# Editing a helical minibinder against an ATP-cone domain

The site on this ATP-cone domain-containing protein from Bacillota posed a problem of fit: a binder had to cover a long, largely hydrophobic stretch of helices and adjoining strands while accommodating the charged and polar groups scattered along it.

Target sequence: MNDLTKILFDYFKDNDIDPNKVANIIEDAKINVLDEMFGEEGEWVLKKLGSVESFDKEKIFHSIAQTSDSSGAKMNASDVNIIVEDVLKKMKSIKRNVYPTTEIRGYVEEALKEEGYGKVLEAYKNI

Starting binder, with 84 residues and two helices: SAAREEARELRIEAVRLLDQLMRLIMELIMVMMQMRNTGDGDSYRRLARRFERISRRIDDQVDDLKEVREELEEAIEEAAEEDQ

Predicted complex (target, then binder):
Amino acid sequence: MNDLTKILFDYFKDNDIDPNKVANIIEDAKINVLDEMFGEEGEWVLKKLGSVESFDKEKIFHSIAQTSDSSGAKMNASDVNIIVEDVLKKMKSIKRNVYPTTEIRGYVEEALKEEGYGKVLEAYKNI
Amino acid sequence: SAAREEARELRIEAVRLLDQLMRLIMELIMVMMQMRNTGDGDSYRRLARRFERISRRIDDQVDDLKEVREELEEAIEEAAEEDQ
């Protein structure tokens, strides 16, 4: 039995196994390991299918702008930039190297809610 | 630069290997849950064999991930020196 397998066996022998809690622990461990391995140069986005790419705020800008347009809302470039800046401030306060796409989407949703763009928020949740 | 491109490729490989490792860990945990719930010795022995197979695959993935970690560290250092 290898060291990792022994650790897992001993841990779950003495603790309850809740599948949802275990899945969260494993996901957090994955992000933390990648964060440590990637180094401190820049931020990286982990996509759903396991691909990774450099963080690009312009992709966030275009996603919000496209969602606003398709929902019929009247967000101009200045309005969209405010949301993007809110997301950047949140990421700077956290100071991690690797962010799952779902986490960044959560920050966009929080910013849309805080700035009063409820119609865009609901459309954004569905993409 | 060659070092920066190598680091990018190694980051992609690290994600792939770590995803595979996490799936194996989830599979191992599921087998442990099944072993807790089994009532007969034949079922327990089948699960124990599966547990051992998964454990060996985990060993292989950990070794591969360690190699990628070392290579990535070297590539990052070389890329940083190129920026100096």

All structures and binding outcomes were computed, and none was measured. Each variant was made from, and compared with, the best design at that point, called the parent sequence.

## R11Q/A14M/I76R

Binder Arg11 lay against target Phe38 and Trp44 and hydrogen-bonded to the Phe38 backbone. Binder Ala14 touched target Met37, which binder Ile76 only grazed. R11Q/A14M/I76R yielded a much looser predicted binder. No reliable complex emerged, so contacts could not explain the loss.

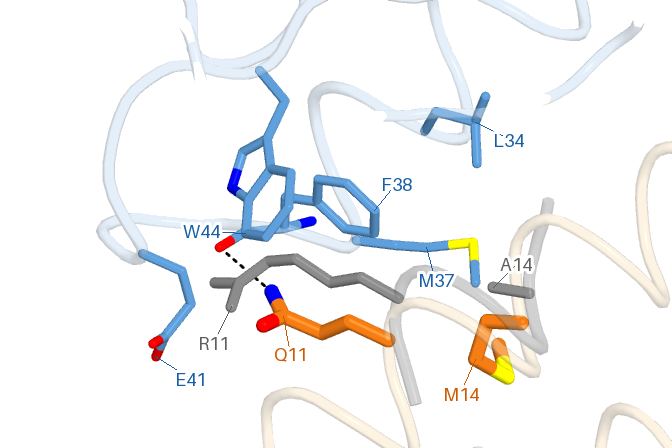
R11Q and A14M near target Met37, Phe38 and Trp44, with old side chains gray, new ones orange and target residues blue. Only one of the repeated predictions is pictured each time, with dashes for its possible hydrogen bonds; the discussion ignores those that don't recur across predictions.

## I12L/L18I/R36Y

Binder Ile12 skimmed target Val52, binder Leu18 rested on target Lys30, Val33 and Leu34, and binder Arg36 hydrogen-bonded to the target's Phe12 backbone. With I12L/L18I/R36Y, predicted binding weakened sharply. Although two edits merely exchanged isomers, the binder could not be placed reliably, and the cause remained unclear.

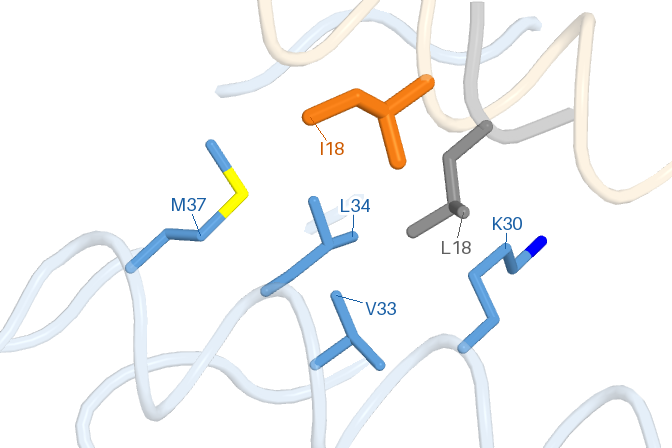
L18I beside target Lys30, Val33 and Leu34.

## A14P/L18A/R69L

Binder Ala14 and Leu18 covered the target helix from Lys30 to Met37, and binder Arg69 just reached that methionine. For the A14P/L18A/R69L variant, computed affinity declined steeply. No dependable arrangement was found. Proline may have disturbed the first helix, and alanine may have left the Leu18 space unfilled.

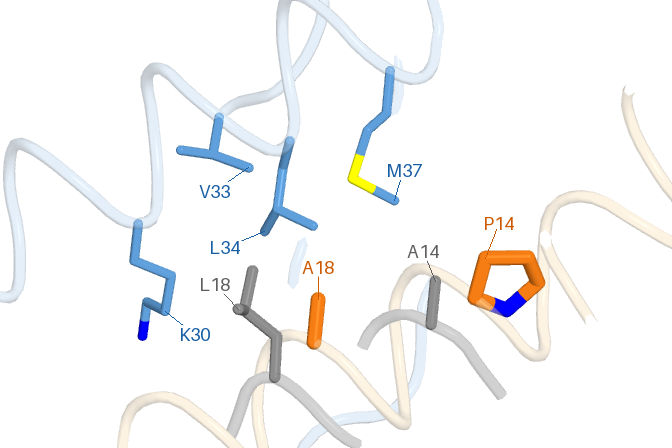
L18A and A14P along target Lys30, Val33, Leu34 and Met37.

## R11I/A14F/M32W

Binder Arg11 and Ala14 faced target Met37, Phe38 and Trp44, while binder Met32 met target Phe9 and Phe12. With R11I/A14F/M32W applied, binding was predicted to be greatly reduced. The bound geometry was uncertain, leaving crowding by the new aromatic rings only a possibility.

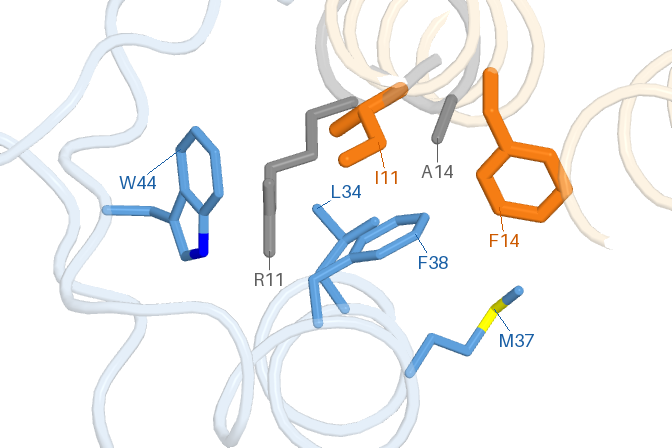
R11I and A14F near target Met37, Phe38 and Trp44.

## A14R/L72P

Binder Ala14 and Leu72 both contacted target Met37. A14R/L72P gave a far looser modelled binder, without a trustworthy complex. A long, charged side chain could suit this nonpolar contact poorly, and proline, lacking a backbone hydrogen-bond donor, could have destabilized the second helix.

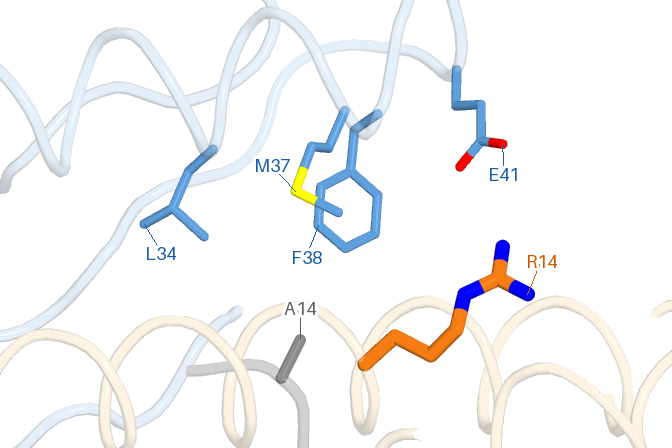
A14R beside target Leu34, Met37 and Phe38.

## S55A/E71A

Binder Ser55 hydrogen-bonded to target Asn2 and Thr5, whereas binder Glu71 had no lasting target contact. With S55A/E71A, predicted binding held about steady, and the parent sequence was retained. Binder Ala55 still touched target Thr5, and binder Met33 gained target Pro19. The lost hydrogen bonds apparently contributed little, perhaps because water could replace them.

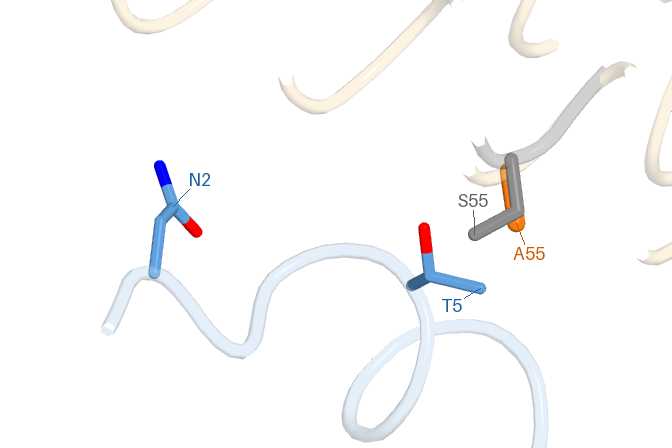
S55A beside target Asn2 and Thr5.

## L18F/R36I

Binder Leu18 sat against target Lys30, Val33 and Leu34, and binder Arg36 reached the target's Phe12 backbone. For the L18F/R36I variant, predicted affinity fell heavily. No credible complex was available to show whether the rigid ring or the loss of arginine mattered more.

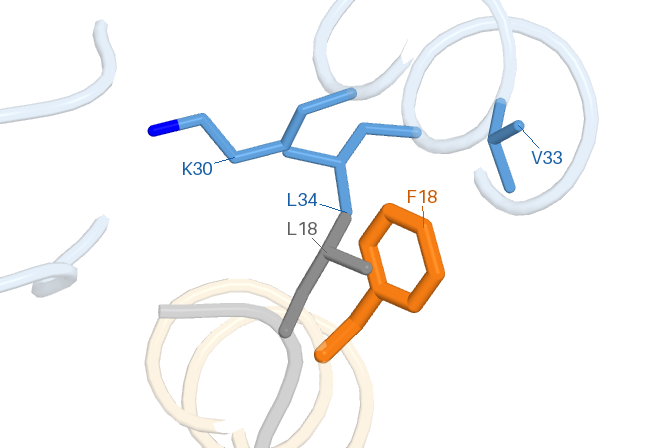
L18F beside target Lys30, Val33 and Leu34.

## R11N/I29M/I76V

Binder Arg11 engaged target Phe38 and Trp44, binder Ile29 met target Phe12, Ile17 and Val22, and binder Ile76 brushed the target around Phe38. With R11N/I29M/I76V applied, expected binding was much reduced. The binder's placement was unreliable, though asparagine was plausibly too short to replace arginine against the aromatic rings.

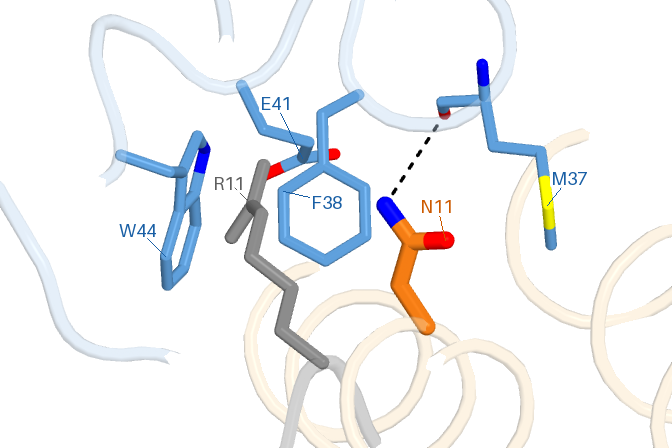
R11N near target Phe38, Glu41 and Trp44.

## L18V/E73H

Binder Leu18 contacted target Lys30, Val33 and Leu34, while binder Glu73 had no persistent partner on the target. L18V/E73H yielded a tighter predicted binder and became the parent sequence. Binder Val18 kept target Lys30 and Leu34, and binder His73 hydrogen-bonded to the target's Met37 backbone. Binder Met22 gained target Ala29, and binder Arg69 formed a salt bridge with target Glu36. Valine may have let the helices settle closer, but neither edit was tested alone.

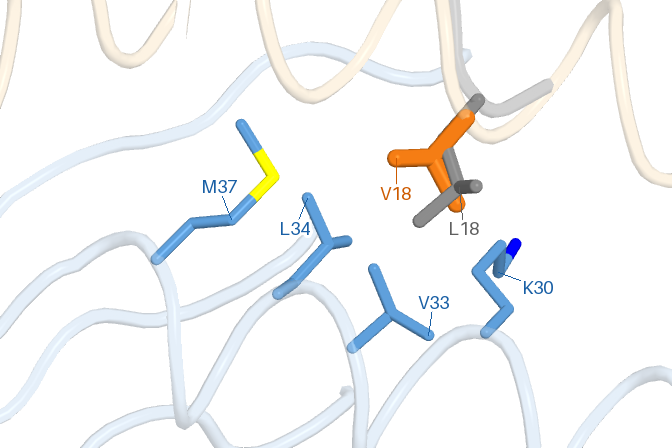
L18V beside target Lys30, Val33 and Leu34.

## M22I/F51I/R69F

Binder Met22 lay on target Ile26, Ala29 and Lys30, and binder Phe51 on target Met1, Thr5 and Phe9. Binder Arg69 paired with target Glu36. With M22I/F51I/R69F, modelled binding weakened greatly. Binder Ile22 missed target Ala29, binder Ile51 lost steady contact, and binder Phe69 touched only target Met37. Reduced packing and the missing salt bridge may both have contributed.

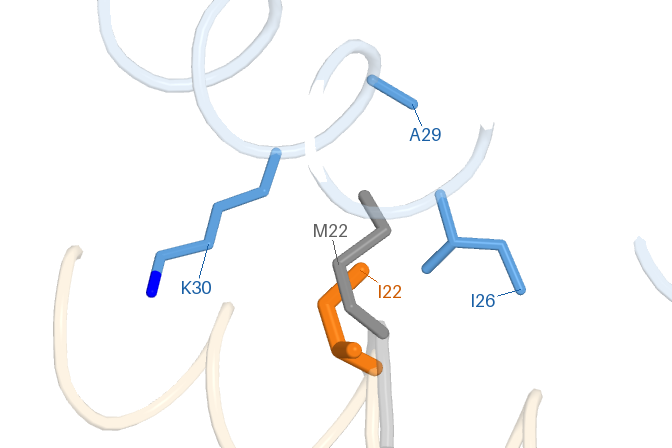
M22I beside target Ile26, Ala29 and Lys30.

## I12Q/L28Y/I76N

Only glancing contacts linked binder Ile12 to target Val52, binder Leu28 to target Thr5 and Leu8, and binder Ile76 to the target's Phe38 region. For the I12Q/L28Y/I76N variant, computed affinity improved, and the edits were carried forward. Binder Gln12 hydrogen-bonded to the target's Val52 backbone, binder Tyr28 rested on target Leu8, and binder Asn76 hydrogen-bonded to target Glu41. Together, these firmer peripheral contacts probably outweighed losses that included binder Arg11's hydrogen bond.

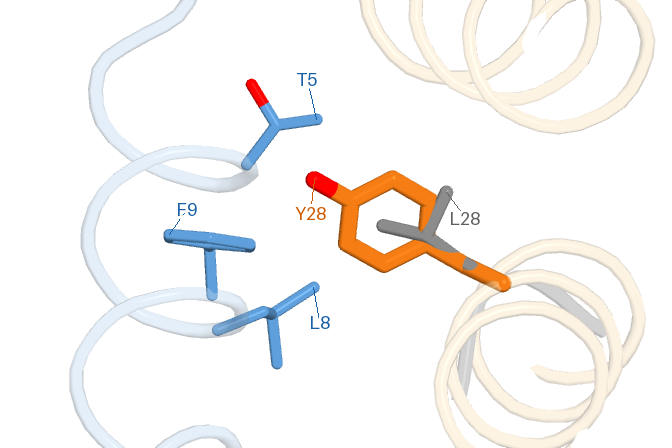
L28Y near target Thr5, Leu8 and Phe9.

## M26F/I29P

Binder Met26 touched target Val22, Ala23 and Ile26, and binder Ile29 touched target Phe12, Ile17 and Val22. With M26F/I29P applied, predicted binding was roughly maintained, and the parent sequence stayed. Binder Phe26 added target Pro19, while binder Pro29 lost target Val22. New packing here and at neighbouring positions may have offset proline's usual cost in a helix.

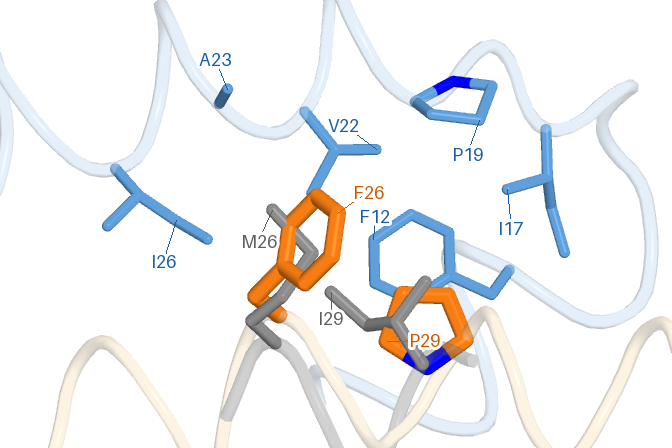
M26F and I29P among target Phe12, Ile17, Pro19 and Val22.

## V15F/D19E/M32V

Binder Val15 nestled among target Leu34, Leu46, Gly50 and Val52. Binder Asp19 formed a salt bridge with target Lys30, and binder Met32 covered target Phe9 and Phe12. V15F/D19E/M32V produced a much looser predicted binder. Binder Phe15 reached target Phe38 and Trp44, and the salt bridge survived, but binder Val32 disengaged and binder Ile29 and Met33 lost target Ile17. Added bulk at one end and shorter reach at the other may have unseated the helix.

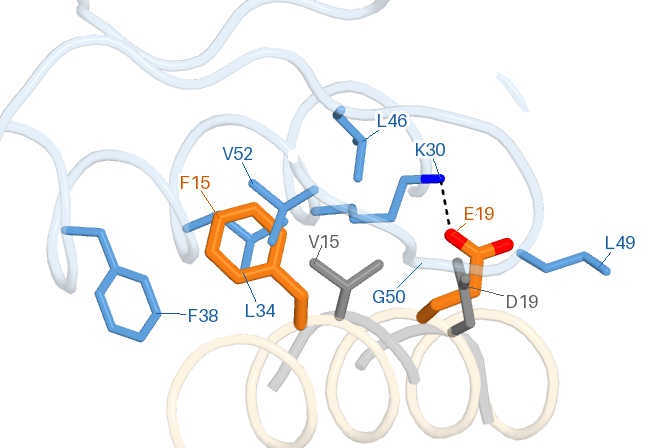
V15F and D19E near target Lys30, Leu34, Leu46 and Val52.

## V18M/Y28L/D59L

Binder Val18 met target Lys30, Val33 and Leu34, binder Tyr28 met target Leu8, and binder Asp59 hydrogen-bonded to target Asn2. With V18M/Y28L/D59L, computed binding weakened. Binder Met18 kept the same partners, but binder Leu28 hardly reached target Leu8, and binder Leu59 lost the hydrogen bond. These changes, with reduced coverage of target Val22, plausibly explained the decline.

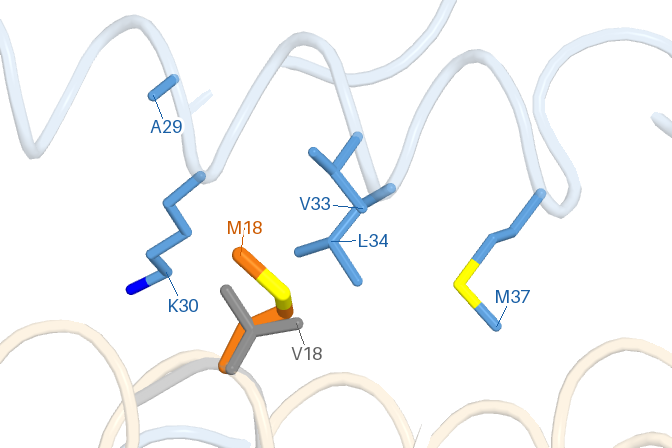
V18M beside target Lys30, Val33 and Leu34.

## M26Y/S55A/L65V

Binder Met26 lay over target Val22, Ala23 and Ile26, binder Ser55 now only grazed target Thr5, and binder Leu65 touched target Met37. For the M26Y/S55A/L65V variant, predicted affinity improved, making it the parent sequence. Binder Tyr26 and Val65 kept their predecessors' partners, and binder Ala55 settled against target Thr5. Binder Met30 gained target Pro19 and Val22, and binder Val15 regained target Phe38. Broader nonpolar packing apparently outweighed some lost polar contacts, though no single edit could be credited.

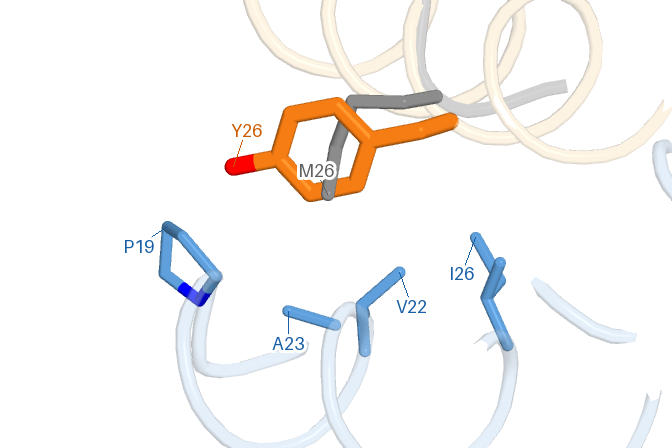
M26Y near target Pro19, Val22, Ala23 and Ile26.

## R11F/R36W

Binder Arg11 leaned on target Phe38 and Trp44, and binder Arg36 hydrogen-bonded to the target's Phe12 backbone. With R11F/R36W applied, expected binding was strongly reduced. Binder Phe11 added target Leu46, Val52 and Val98, while binder Trp36 traded the hydrogen bond for contact with target Phe9. Binder Val15 lost target Phe38 and Leu46, suggesting that the new phenyl ring displaced existing packing.

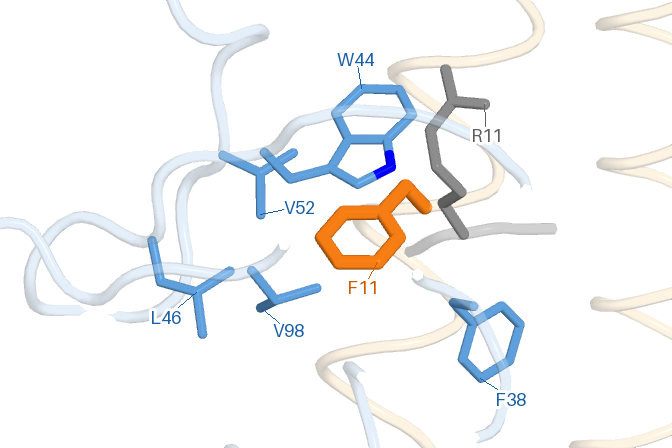
R11F among target Phe38, Trp44, Leu46, Val52 and Val98.

## I25F/Y26L/Y28L

Binder Ile25 bridged target Leu8 and Ile26. Binder Tyr26 covered target Val22, Ala23 and Ile26, and binder Tyr28 covered target Thr5 and Leu8. I25F/Y26L/Y28L yielded a looser modelled binder. Binder Phe25 exchanged target Ile26 for Leu4, binder Leu26 made only faint contact, and binder Leu28 kept only target Thr5. Thinner packing around target Pro19 and Val22 probably contributed.

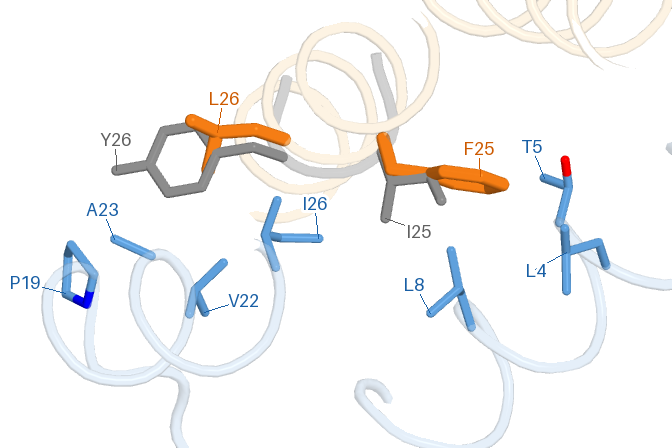
I25F and Y26L near target Leu4, Leu8, Val22 and Ile26.

## M22L/D59K

Binder Met22 contacted target Ile26, Ala29 and Lys30, and binder Asp59 touched target Met1. With M22L/D59K, predicted binding weakened. Binder Leu22 retained the same partners and binder Lys59 brushed target Asn2, so the contacts offered little explanation. Either leucine's branching or the charge reversal could have been responsible.

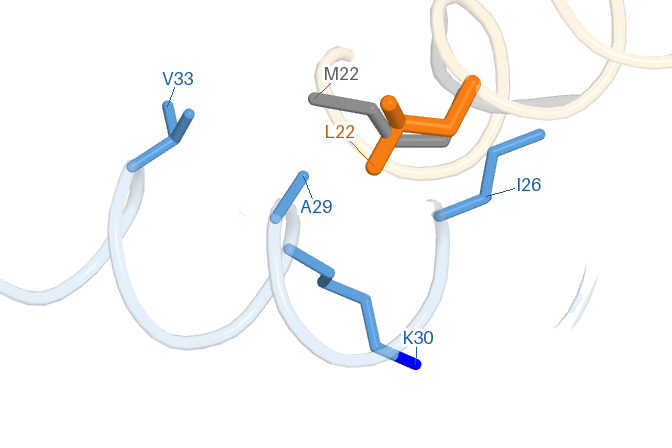
M22L beside target Ile26, Ala29 and Lys30.

## I29A/R36Q/D59N

Binder Ile29 met target Phe12 and Val22, binder Arg36 hydrogen-bonded to the target's Phe12 backbone, and binder Asp59 touched target Met1. For the I29A/R36Q/D59N variant, computed affinity held about steady, and the edits were not kept. Binder Ala29 preserved those contacts, binder Gln36 lost the hydrogen bond, and binder Asn59 met target Asn2. A new hydrogen bond from binder Tyr28 to the target's Thr5 backbone may have compensated.

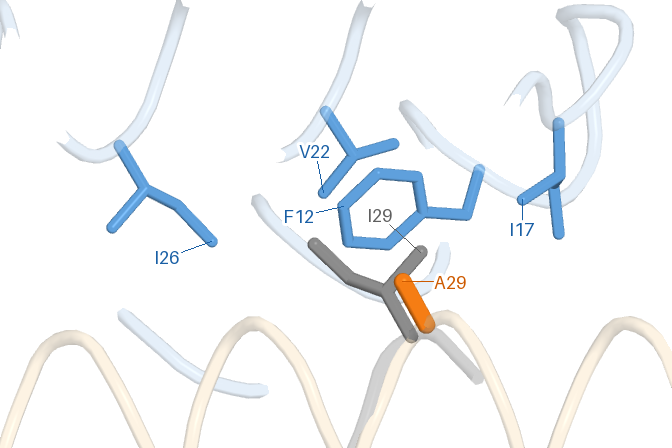
I29A near target Phe12, Ile17 and Val22.

## The final design and what the predictions favored

The best design carried I12Q/L18V/M26Y/L28Y/S55A/L65V/E73H/I76N. It was predicted to bind far better than the start, with a confidently modelled interface.

Final sequence: SAAREEARELRQEAVRLVDQLMRLIYEYIMVMMQMRNTGDGDSYRRLARRFERIARRIDDQVDDVKEVREELHEANEEAAEEDQ

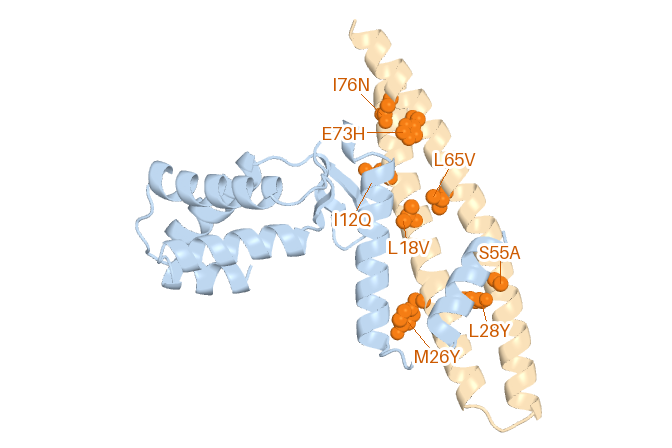
The final complex, with the target pale blue, the binder pale orange and side chains that differ from the start as orange spheres.

The binder's first helix carried most of the interface. The predictions favored compact Ala14, Val15 and Val18 against the target surface around Leu34 and Met37, and hydrophobic binder Met22 and Ile25 against target Ile26. They also favored tyrosines at binder positions 26 and 28, and a long Met32 reaching target Phe9 and Phe12. On the second helix, binder Phe51, Ala55 and Val65 added nonpolar support.

Around this core, the favored design used polar side chains: binder Arg11 over target Phe38 and Trp44, binder Gln12 at the target's Val52 backbone, and binder Asn76 beside target Glu41. Salt bridges joined binder Asp19 and Arg69 to target Lys30 and Glu36, respectively. Binder positions 29, 36 and 59 tolerated some substitutions.

Because every variant combined edits, these preferences remained inferences. The predictions disfavored variants that replaced binder Arg11, Ala14, Met22 or Met32, put phenylalanine at binder positions 15, 18 or 25, or exchanged the tyrosines for leucine. They favored filling out weak peripheral contacts while preserving the fit along the whole helix.